Researcher: The target is cytidylate kinase from Eubacteriales: MKKNIIAISREFGSGGRTIGRLVAQKLGIQFYDRDIIKKVVEESGLTRKYVEHYGEFAPSADQRFAYSFVGLDEDSNSPLVQLWKTREKVIKDFATAKPCVIVGSCADYILRDREDCLKVFLYADEETKENRIQEIYGEAGLKLKNRVKDMDVRRGLNYKYFTGQDWGKAQNYDLALNRGSLGIEKCAQLIVDAASEE

The starting minibinder is: GAEEMFEEFMKEKEEFLSSYLSKEEREFLKEVLRSAFPIILDNLRKEGIPKNAQGRTPEEEALMQLFLIITNVADGVDSLRAEDDDSSN

Modelled complex:
Amino acid sequence: MKKNIIAISREFGSGGRTIGRLVAQKLGIQFYDRDIIKKVVEESGLTRKYVEHYGEFAPSADQRFAYSFVGLDEDSNSPLVQLWKTREKVIKDFATAKPCVIVGSCADYILRDREDCLKVFLYADEETKENRIQEIYGEAGLKLKNRVKDMDVRRGLNYKYFTGQDWGKAQNYDLALNRGSLGIEKCAQLIVDAASEE
Amino acid sequence: GAEEMFEEFMKEKEEFLSSYLSKEEREFLKEVLRSAFPIILDNLRKEGIPKNAQGRTPEEEALMQLFLIITNVADGVDSLRAEDDDSSN
Repeated sequence: MKKNIIAISREFGSGGRTIGRLVAQKLGIQFYDRDIIKKVVEESGLTRKYVEHYGEFAPSADQRFAYSFVGLDEDSNSPLVQLWKTREKVIKDFATAKPCVIVGSCADYILRDREDCLKVFLYADEETKENRIQEIYGEAGLKLKNRVKDMDVRRGLNYKYFTGQDWGKAQNYDLALNRGSLGIEKCAQLIVDAASEE
Repeated sequence: GAEEMFEEFMKEKEEFLSSYLSKEEREFLKEVLRSAFPIILDNLRKEGIPKNAQGRTPEEEALMQLFLIITNVADGVDSLRAEDDDSSN
């Protein structure tokens, strides 16, 4: 396999996780999305502080994750610096351990110096993204449209803040694929072909 | 003052956060961010704002950092919830 690592960035509702999982299955390699999130939570101090605040009835995994990104380390200059350092470490650790597909978390930028990392950006037309997000979250109408737009804007701002680069700009990636036009299977196969050459 | 800025900011984010967090979870996050905001602000006043934030006051930059924290919370919750069952495209 020419590329050991496939880093997938994607617009909200583009099906990036489905495509990433299918790519990992076709290549027989690991797929990391939830595992990165769980590891970041484990390595943050916030989970312990959350339990201390609310006692033994800790909230769901979603609640614990929601608070893992808020730094309370008084020796740190910024919670965002601590968040970035933790994410960077976790992603590098997963990429070093085994060949894998990693979805999101700025993995393309974090792993940019690795020659064996294929960088992919997935996008889709607004209708495709809206239909998918409605299915997951049950929202409709203006609230749904605002949610899709807001998340993509926020992902772009987050990426720019940490990396200095423009999220979704074709020059930052080896492949930029329109899932809405190509479909899930074609996008997965194109990624597999690009990762498998030489 | 700073407290009024924080409260207005969190009020603006309430609808967005309600898509990801329960009322109890939003209340907890708000308390955590309330504690963090003055620490972030004091650090920015002492050490200056980031170079890429030219044109923002320390207060505006502190709120930008809270905005990004909220964004990472929402993106993480999305990642934990959403399994793509959709194979029809």

Modeller: Every structure and outcome here is a computational prediction, with no laboratory measurement behind it.

Researcher: With the starting binder as the baseline, would you keep the L68A design or drop it?

Modeller: Drop it; predicted binding suffers greatly. L68, on the binder's third helix, rests against target L80, N158 and Y161. The alanine design has no reliable bound structure, but such a short side chain probably leaves that largely hydrophobic patch unfilled.

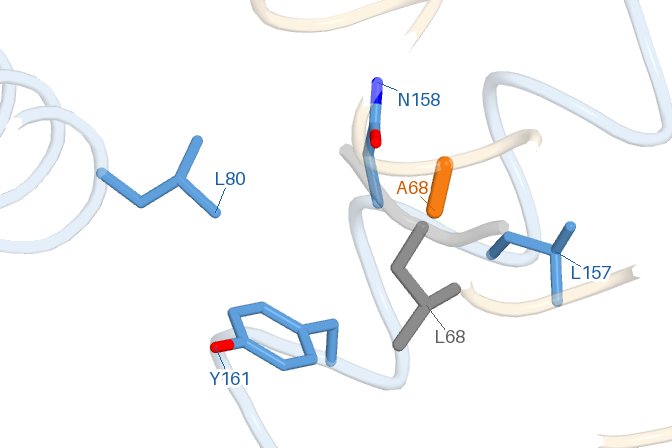
L68A, with the old side chain gray, the new one orange, and target L80, L157, N158 and Y161 blue. Throughout, dashed lines are the polar contacts of just the one model drawn; the description keeps to bonds found in a majority of the models.

Researcher: How would you describe the impact of E25Q+F28W+N72A on binding?

Modeller: Negative, by the prediction. On the binder's second helix, E25 touches target Q63, and F28 meets target Y50, Y54 and Y67. On the third, N72 hydrogen-bonds to target R87 and N158. Alanine cannot make those bonds and tryptophan may crowd the tyrosines, but the new placement is uncertain and no replacement can be singled out.

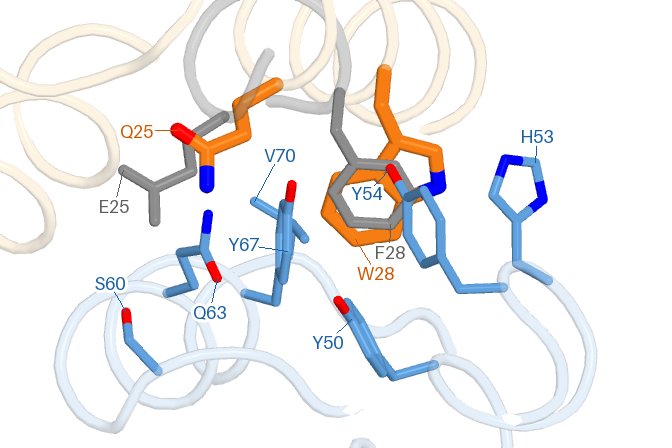
F28W and E25Q near target Y50, Y54, Q63 and Y67.

Researcher: Does E25D+N72D+D75P weaken or strengthen the association?

Modeller: It weakens the predicted association sharply, leaving no dependable pose. Binder D75 forms a salt bridge with target R155, which proline would remove while possibly distorting the third helix. The aspartates also shorten binder position 25 and put a charge at 72, so the cause may be shared.

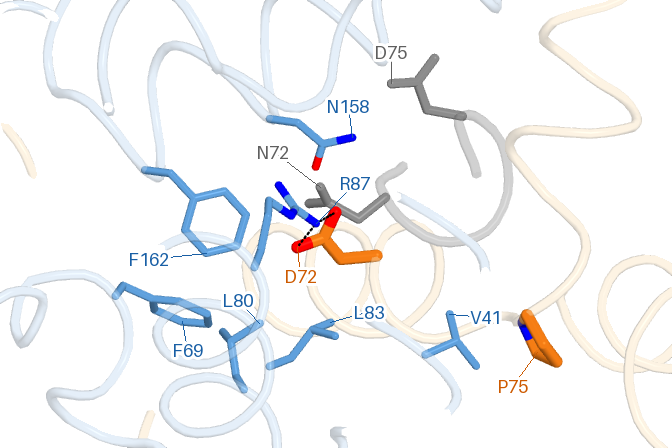
N72D and D75P near target F69, L83, R87 and N158.

Researcher: Does E15V compromise binding relative to the baseline?

Modeller: Yes, it is predicted to. E15, on the binder's first helix, only grazes target K143, and the valine design cannot be placed with confidence. The contacts do not explain this loss.

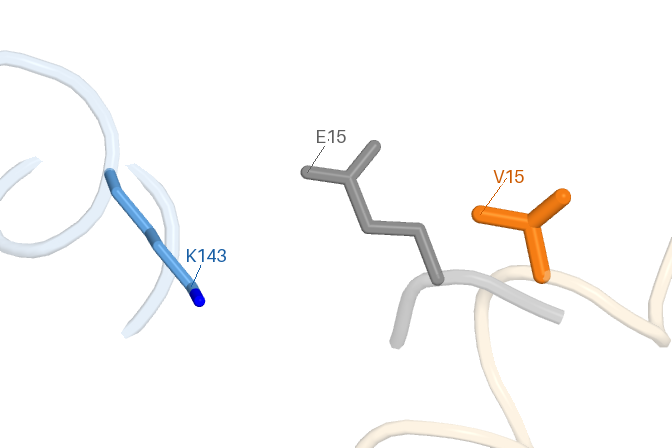
E15V beside target K143.

Researcher: Choose one label for G76V: beneficial, detrimental or neutral.

Modeller: Beneficial, as modelled, so this becomes the baseline. Glycine on the binder's third helix hardly reaches target I37 and F65, whereas valine sits against target I37 and Y67. It plausibly fills a gap with nonpolar surface. The binder also shifts, bringing its L21 and E25 onto target F65 while losing hydrogen bonds to target S78 and N158.

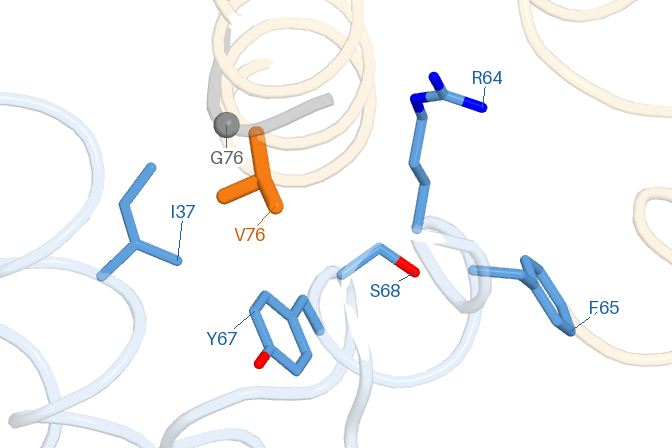
G76V near target I37, F65 and Y67.

Researcher: Would you keep or drop K13Q?

Modeller: Keep it; predicted binding improves greatly. K13, on the binder's first helix, holds a positive charge close to target R154. Neutral glutamine hydrogen-bonds to that arginine, so a repulsion seems to become an attraction. The pose moves again, with binder F16 reaching target M151 and binder S19 and Y20 engaging target R147. The baseline now carries K13Q+G76V.

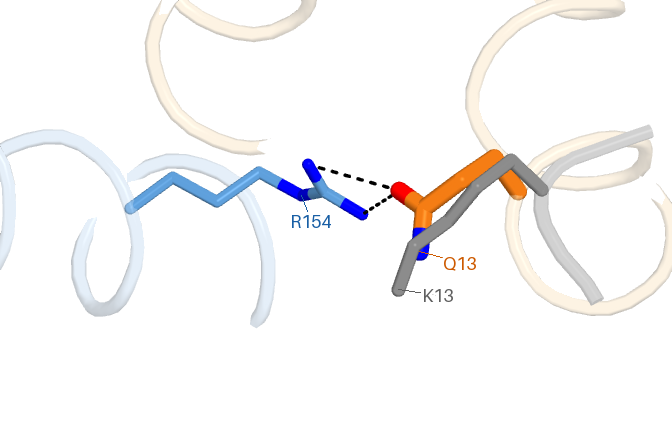
K13Q beside target R154.

Researcher: What impact does F67I+N72E+A74E have?

Modeller: A strongly negative one, in the prediction. On the binder's third helix, isoleucine gives up most of F67's packing against target R154 and L157. Binder E72 gains a salt bridge with target R87, and binder E74 meets target M151, but hydrogen bonds to target R147 and R154 disappear elsewhere. The new salt bridge apparently cannot offset the combined costs.

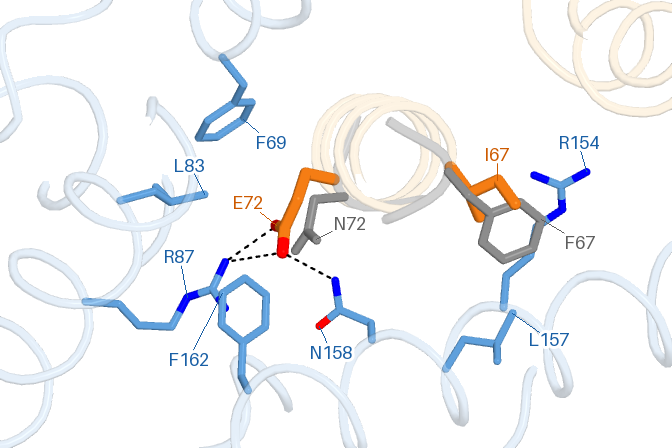
N72E and F67I near target R87, R154, L157 and N158.

Researcher: Does E83D weaken or strengthen the association?

Modeller: Neither, as computed, so the baseline stands. Shortening this binder loop residue trades a salt bridge with target R34 for one with target R17, perhaps an even exchange.

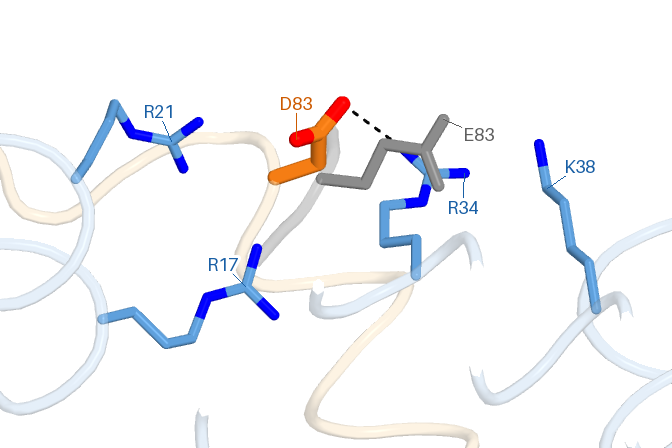
E83D near target R17, R21, R34 and K38.

Researcher: Does A82M+S88N+N89R compromise binding?

Modeller: No, predicted binding roughly matches the baseline, which stays. In the binder's tail, M82 keeps alanine's contact with target R17 and adds target I136. Binder position 88 goes from a faint contact to nothing steady, while R89 reaches target E135 and I136. Extra contacts this near the chain's end may count for little.

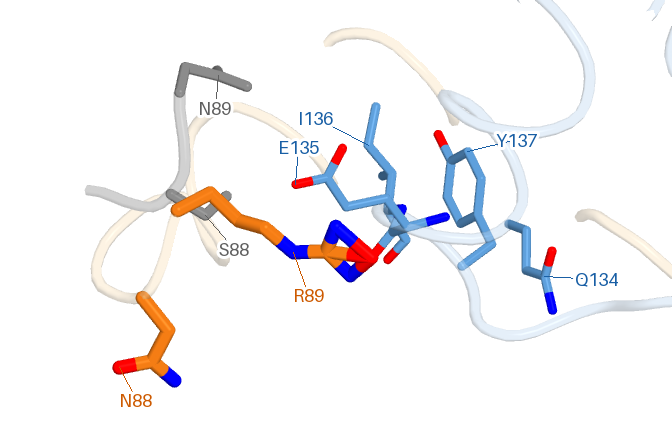
N89R and S88N near target E135 and I136, with the old binder overlaid on the new pose.

Researcher: Is F28L+L68Y+I69V beneficial, detrimental or neutral?

Modeller: Highly detrimental, by the prediction. Leucine at binder position 28 loses the ring's contacts with target Y50, H53, Y54 and Y67. Valine at 69 surrenders isoleucine's close fit against target V70, P79 and L80, although tyrosine at 68 retains leucine's partners. Lost hydrophobic packing is a likely cause, but these replacements are not separated.

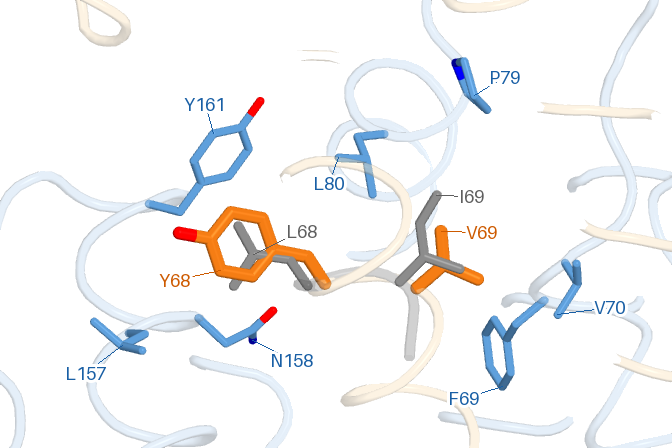
L68Y and I69V near target V70, P79, L80 and Y161.

Researcher: Would you keep the M64H+I69F+R81L design or drop it?

Modeller: Drop it; predicted binding falls steeply. Histidine at binder position 64 still meets target Y161, and leucine at loop position 81 gains packing on target Y137. Phenylalanine at 69, however, keeps only target P79 of isoleucine's partners, and binder Y20 loses its hold on target R147. The larger ring may fit poorly, though any of these replacements could contribute.

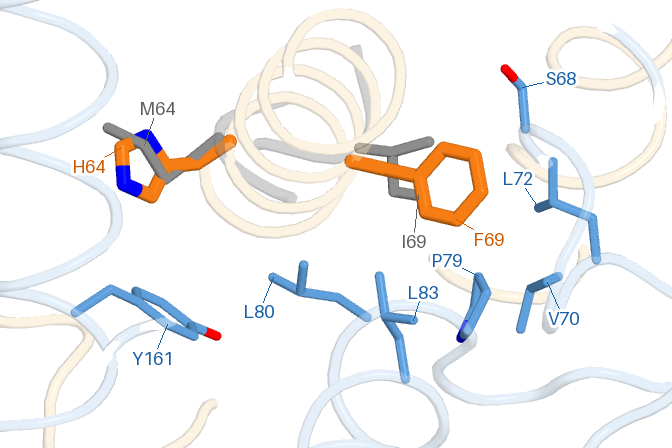
I69F and M64H near target V70, P79, L80 and Y161.

Researcher: How would you describe the impact of Y20W+I40H+V76G?

Modeller: Positive, as modelled, making it the new baseline. Tryptophan at binder position 20 loses tyrosine's hydrogen bond to target R147 but spreads across target F12 and Y137 as well as R147 and M151. Histidine at 40, on the second helix, stays against target P79 and adds a hydrogen bond to the backbone of target N77. Returning to glycine at 76 sacrifices the valine's packing.

Researcher: So is glycine preferable there after all?

Modeller: That does not follow. Valine helps the prediction when introduced alone, and the other replacements may outweigh its removal. The pose also changes, letting binder E25 form a salt bridge with target R64, so the gain belongs to the combination.

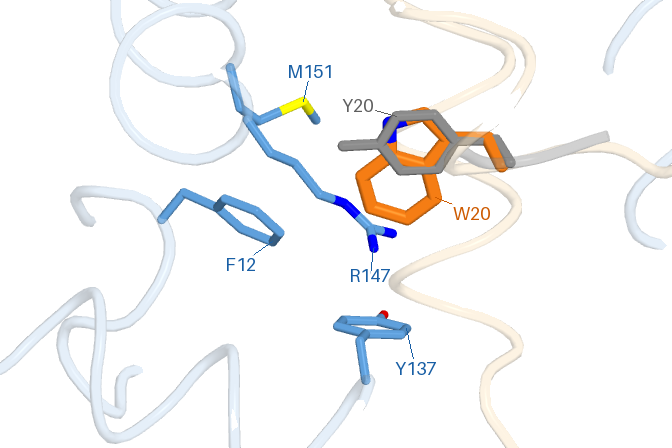
Y20W near target F12, Y137, R147 and M151.

Researcher: Does F67M weaken or strengthen the association?

Modeller: Neither, in the prediction, so binder F67 stays. Methionine lies against target R154 and L157 just as phenylalanine does, suggesting that a long, flexible nonpolar side chain can stand in for the ring.

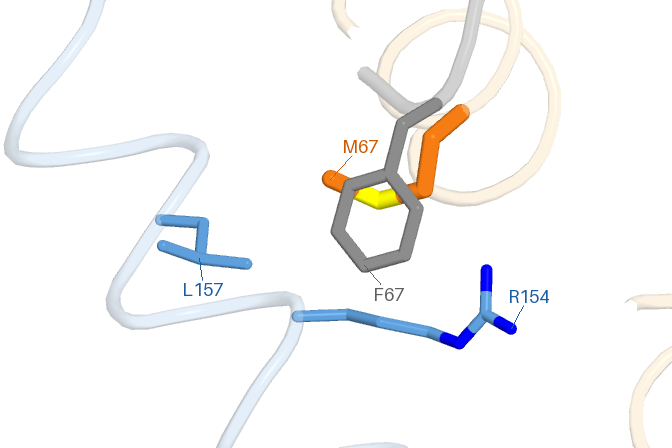
F67M beside target R154 and L157.

Researcher: Does L29P compromise binding relative to the baseline?

Modeller: No, computed binding is about equal, and the baseline is unchanged. Both residues touch target F69 from the binder's second helix. Proline often disrupts helices, and the retained contact only partly explains why it is tolerated here.

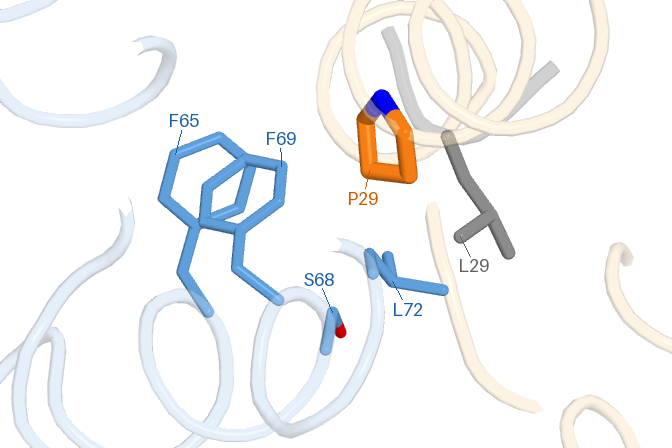
L29P near target F65, S68, F69 and L72.

Researcher: Which label fits L80D: beneficial, detrimental or neutral?

Modeller: Detrimental, as predicted. L80, at the end of the binder's third helix, nestles among target R34, I37, K38, Q63 and R64. With aspartate the binder shifts, and this position makes only a backbone hydrogen bond to target R34. Despite its positive charges, the site seems to prefer a nonpolar partner for the long carbon stems of its arginines and lysine.

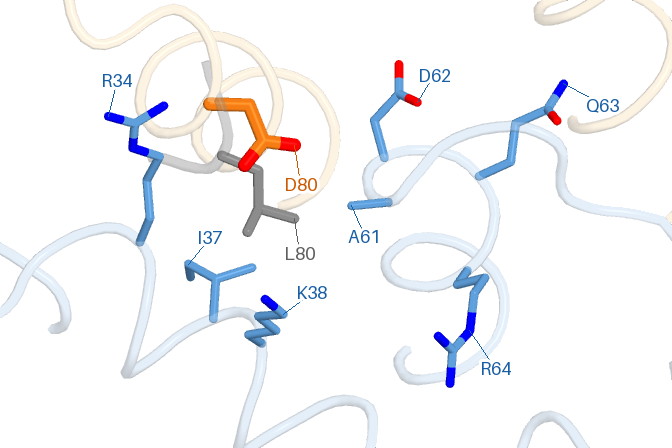
L80D near target R34, I37, K38, Q63 and R64.

Researcher: Would you keep or drop L29F?

Modeller: Either way; predicted binding hardly moves, and the baseline retains leucine. The ring adds target F65 and S68 to the existing contact with target F69. Together with the proline result, this suggests that binder position 29 is permissive.

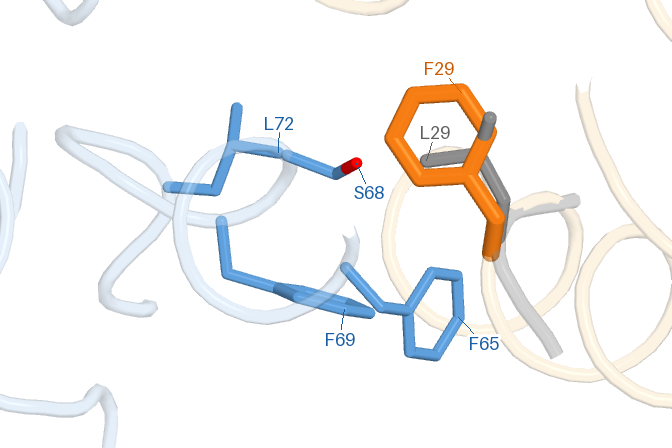
L29F near target F65, S68, F69 and L72.

Researcher: What is the impact of F16Y+N52F+E83L?

Modeller: Strongly negative, as computed. Tyrosine at binder position 16 keeps target D150 and R154 but loses target M151. In the binder's loops, N52F removes a hydrogen bond to the backbone of target Y161, and E83L removes a salt bridge, now with target R21. Neither nonpolar side chain can supply those interactions, though each replacement's share of the loss is unknown.

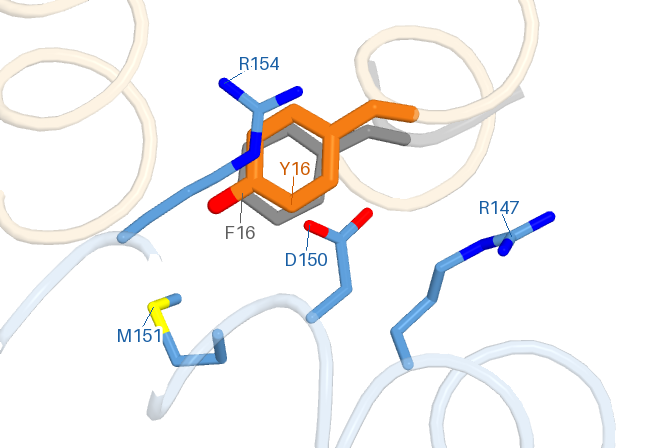
F16Y near target R147, D150, M151 and R154.

Researcher: Does V32E weaken or strengthen the association?

Modeller: Neither, by the prediction, so valine remains. From the binder's second helix, V32 touches target K49 and F69. Glutamate keeps the contact with the ring but forms no salt bridge with the lysine, so a nearby opposite charge is no guarantee of pairing.

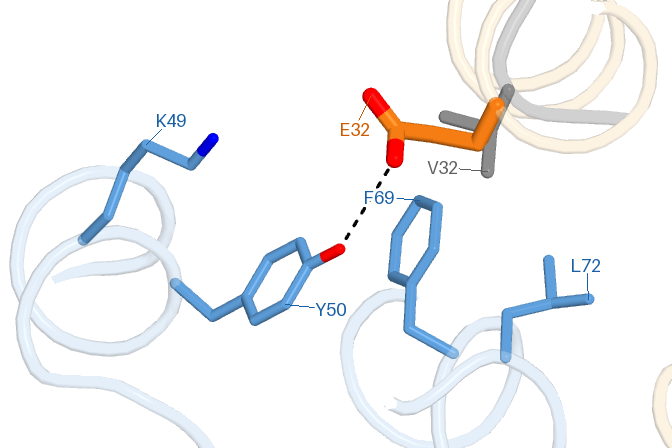
V32E near target K49, Y50, F69 and L72.

Researcher: Which design ranks best overall?

Modeller: The one carrying K13Q+Y20W+I40H, with position 76 back at glycine. It has a confidently modelled interface and is predicted to bind far better than the start: GAEEMFEEFMKEQEEFLSSWLSKEEREFLKEVLRSAFPIHLDNLRKEGIPKNAQGRTPEEEALMQLFLIITNVADGVDSLRAEDDDSSN

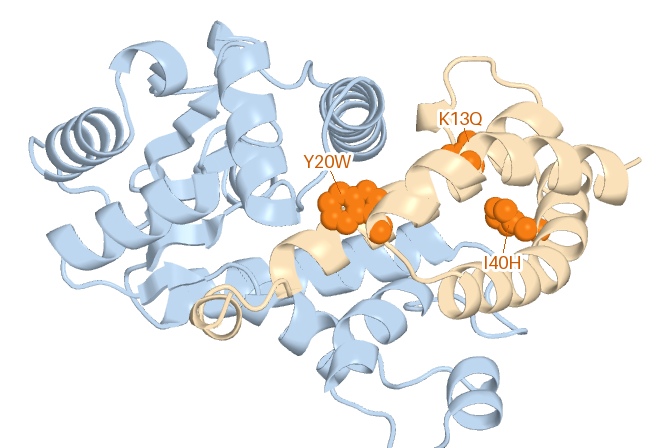
The final complex, with the target pale blue, the binder pale orange and side chains that differ from the start as orange spheres.

Researcher: What does this target want from a binder?

Modeller: The predictions most clearly favor a neutral hydrogen-bonding residue at binder position 13, facing target R154, and substantial nonpolar side chains at 68 and 80, where leucine beats alanine and aspartate respectively. Valine at 76 helps on its own, although the best design does without it.

Evidence from combined replacements is less direct. On the binder, it favors tryptophan at 20 together with histidine at 40, phenylalanine at 16 and 28, and isoleucine at 69. It also supports hydrogen-bonding asparagines at 52 and 72, and acidic residues at 75 and 83 to pair with target arginines. Binder position 67 accepts phenylalanine or methionine, while 29, 32 and the tail's tip tolerate the changes tried.

The predictions argue against placing a positive charge beside target R154, trimming the hydrophobic side chains that face target L80, or exchanging a well-packed leucine for an acid merely because basic residues are near. They also favor glutamate over valine at binder position 15, for reasons the contacts do not reveal.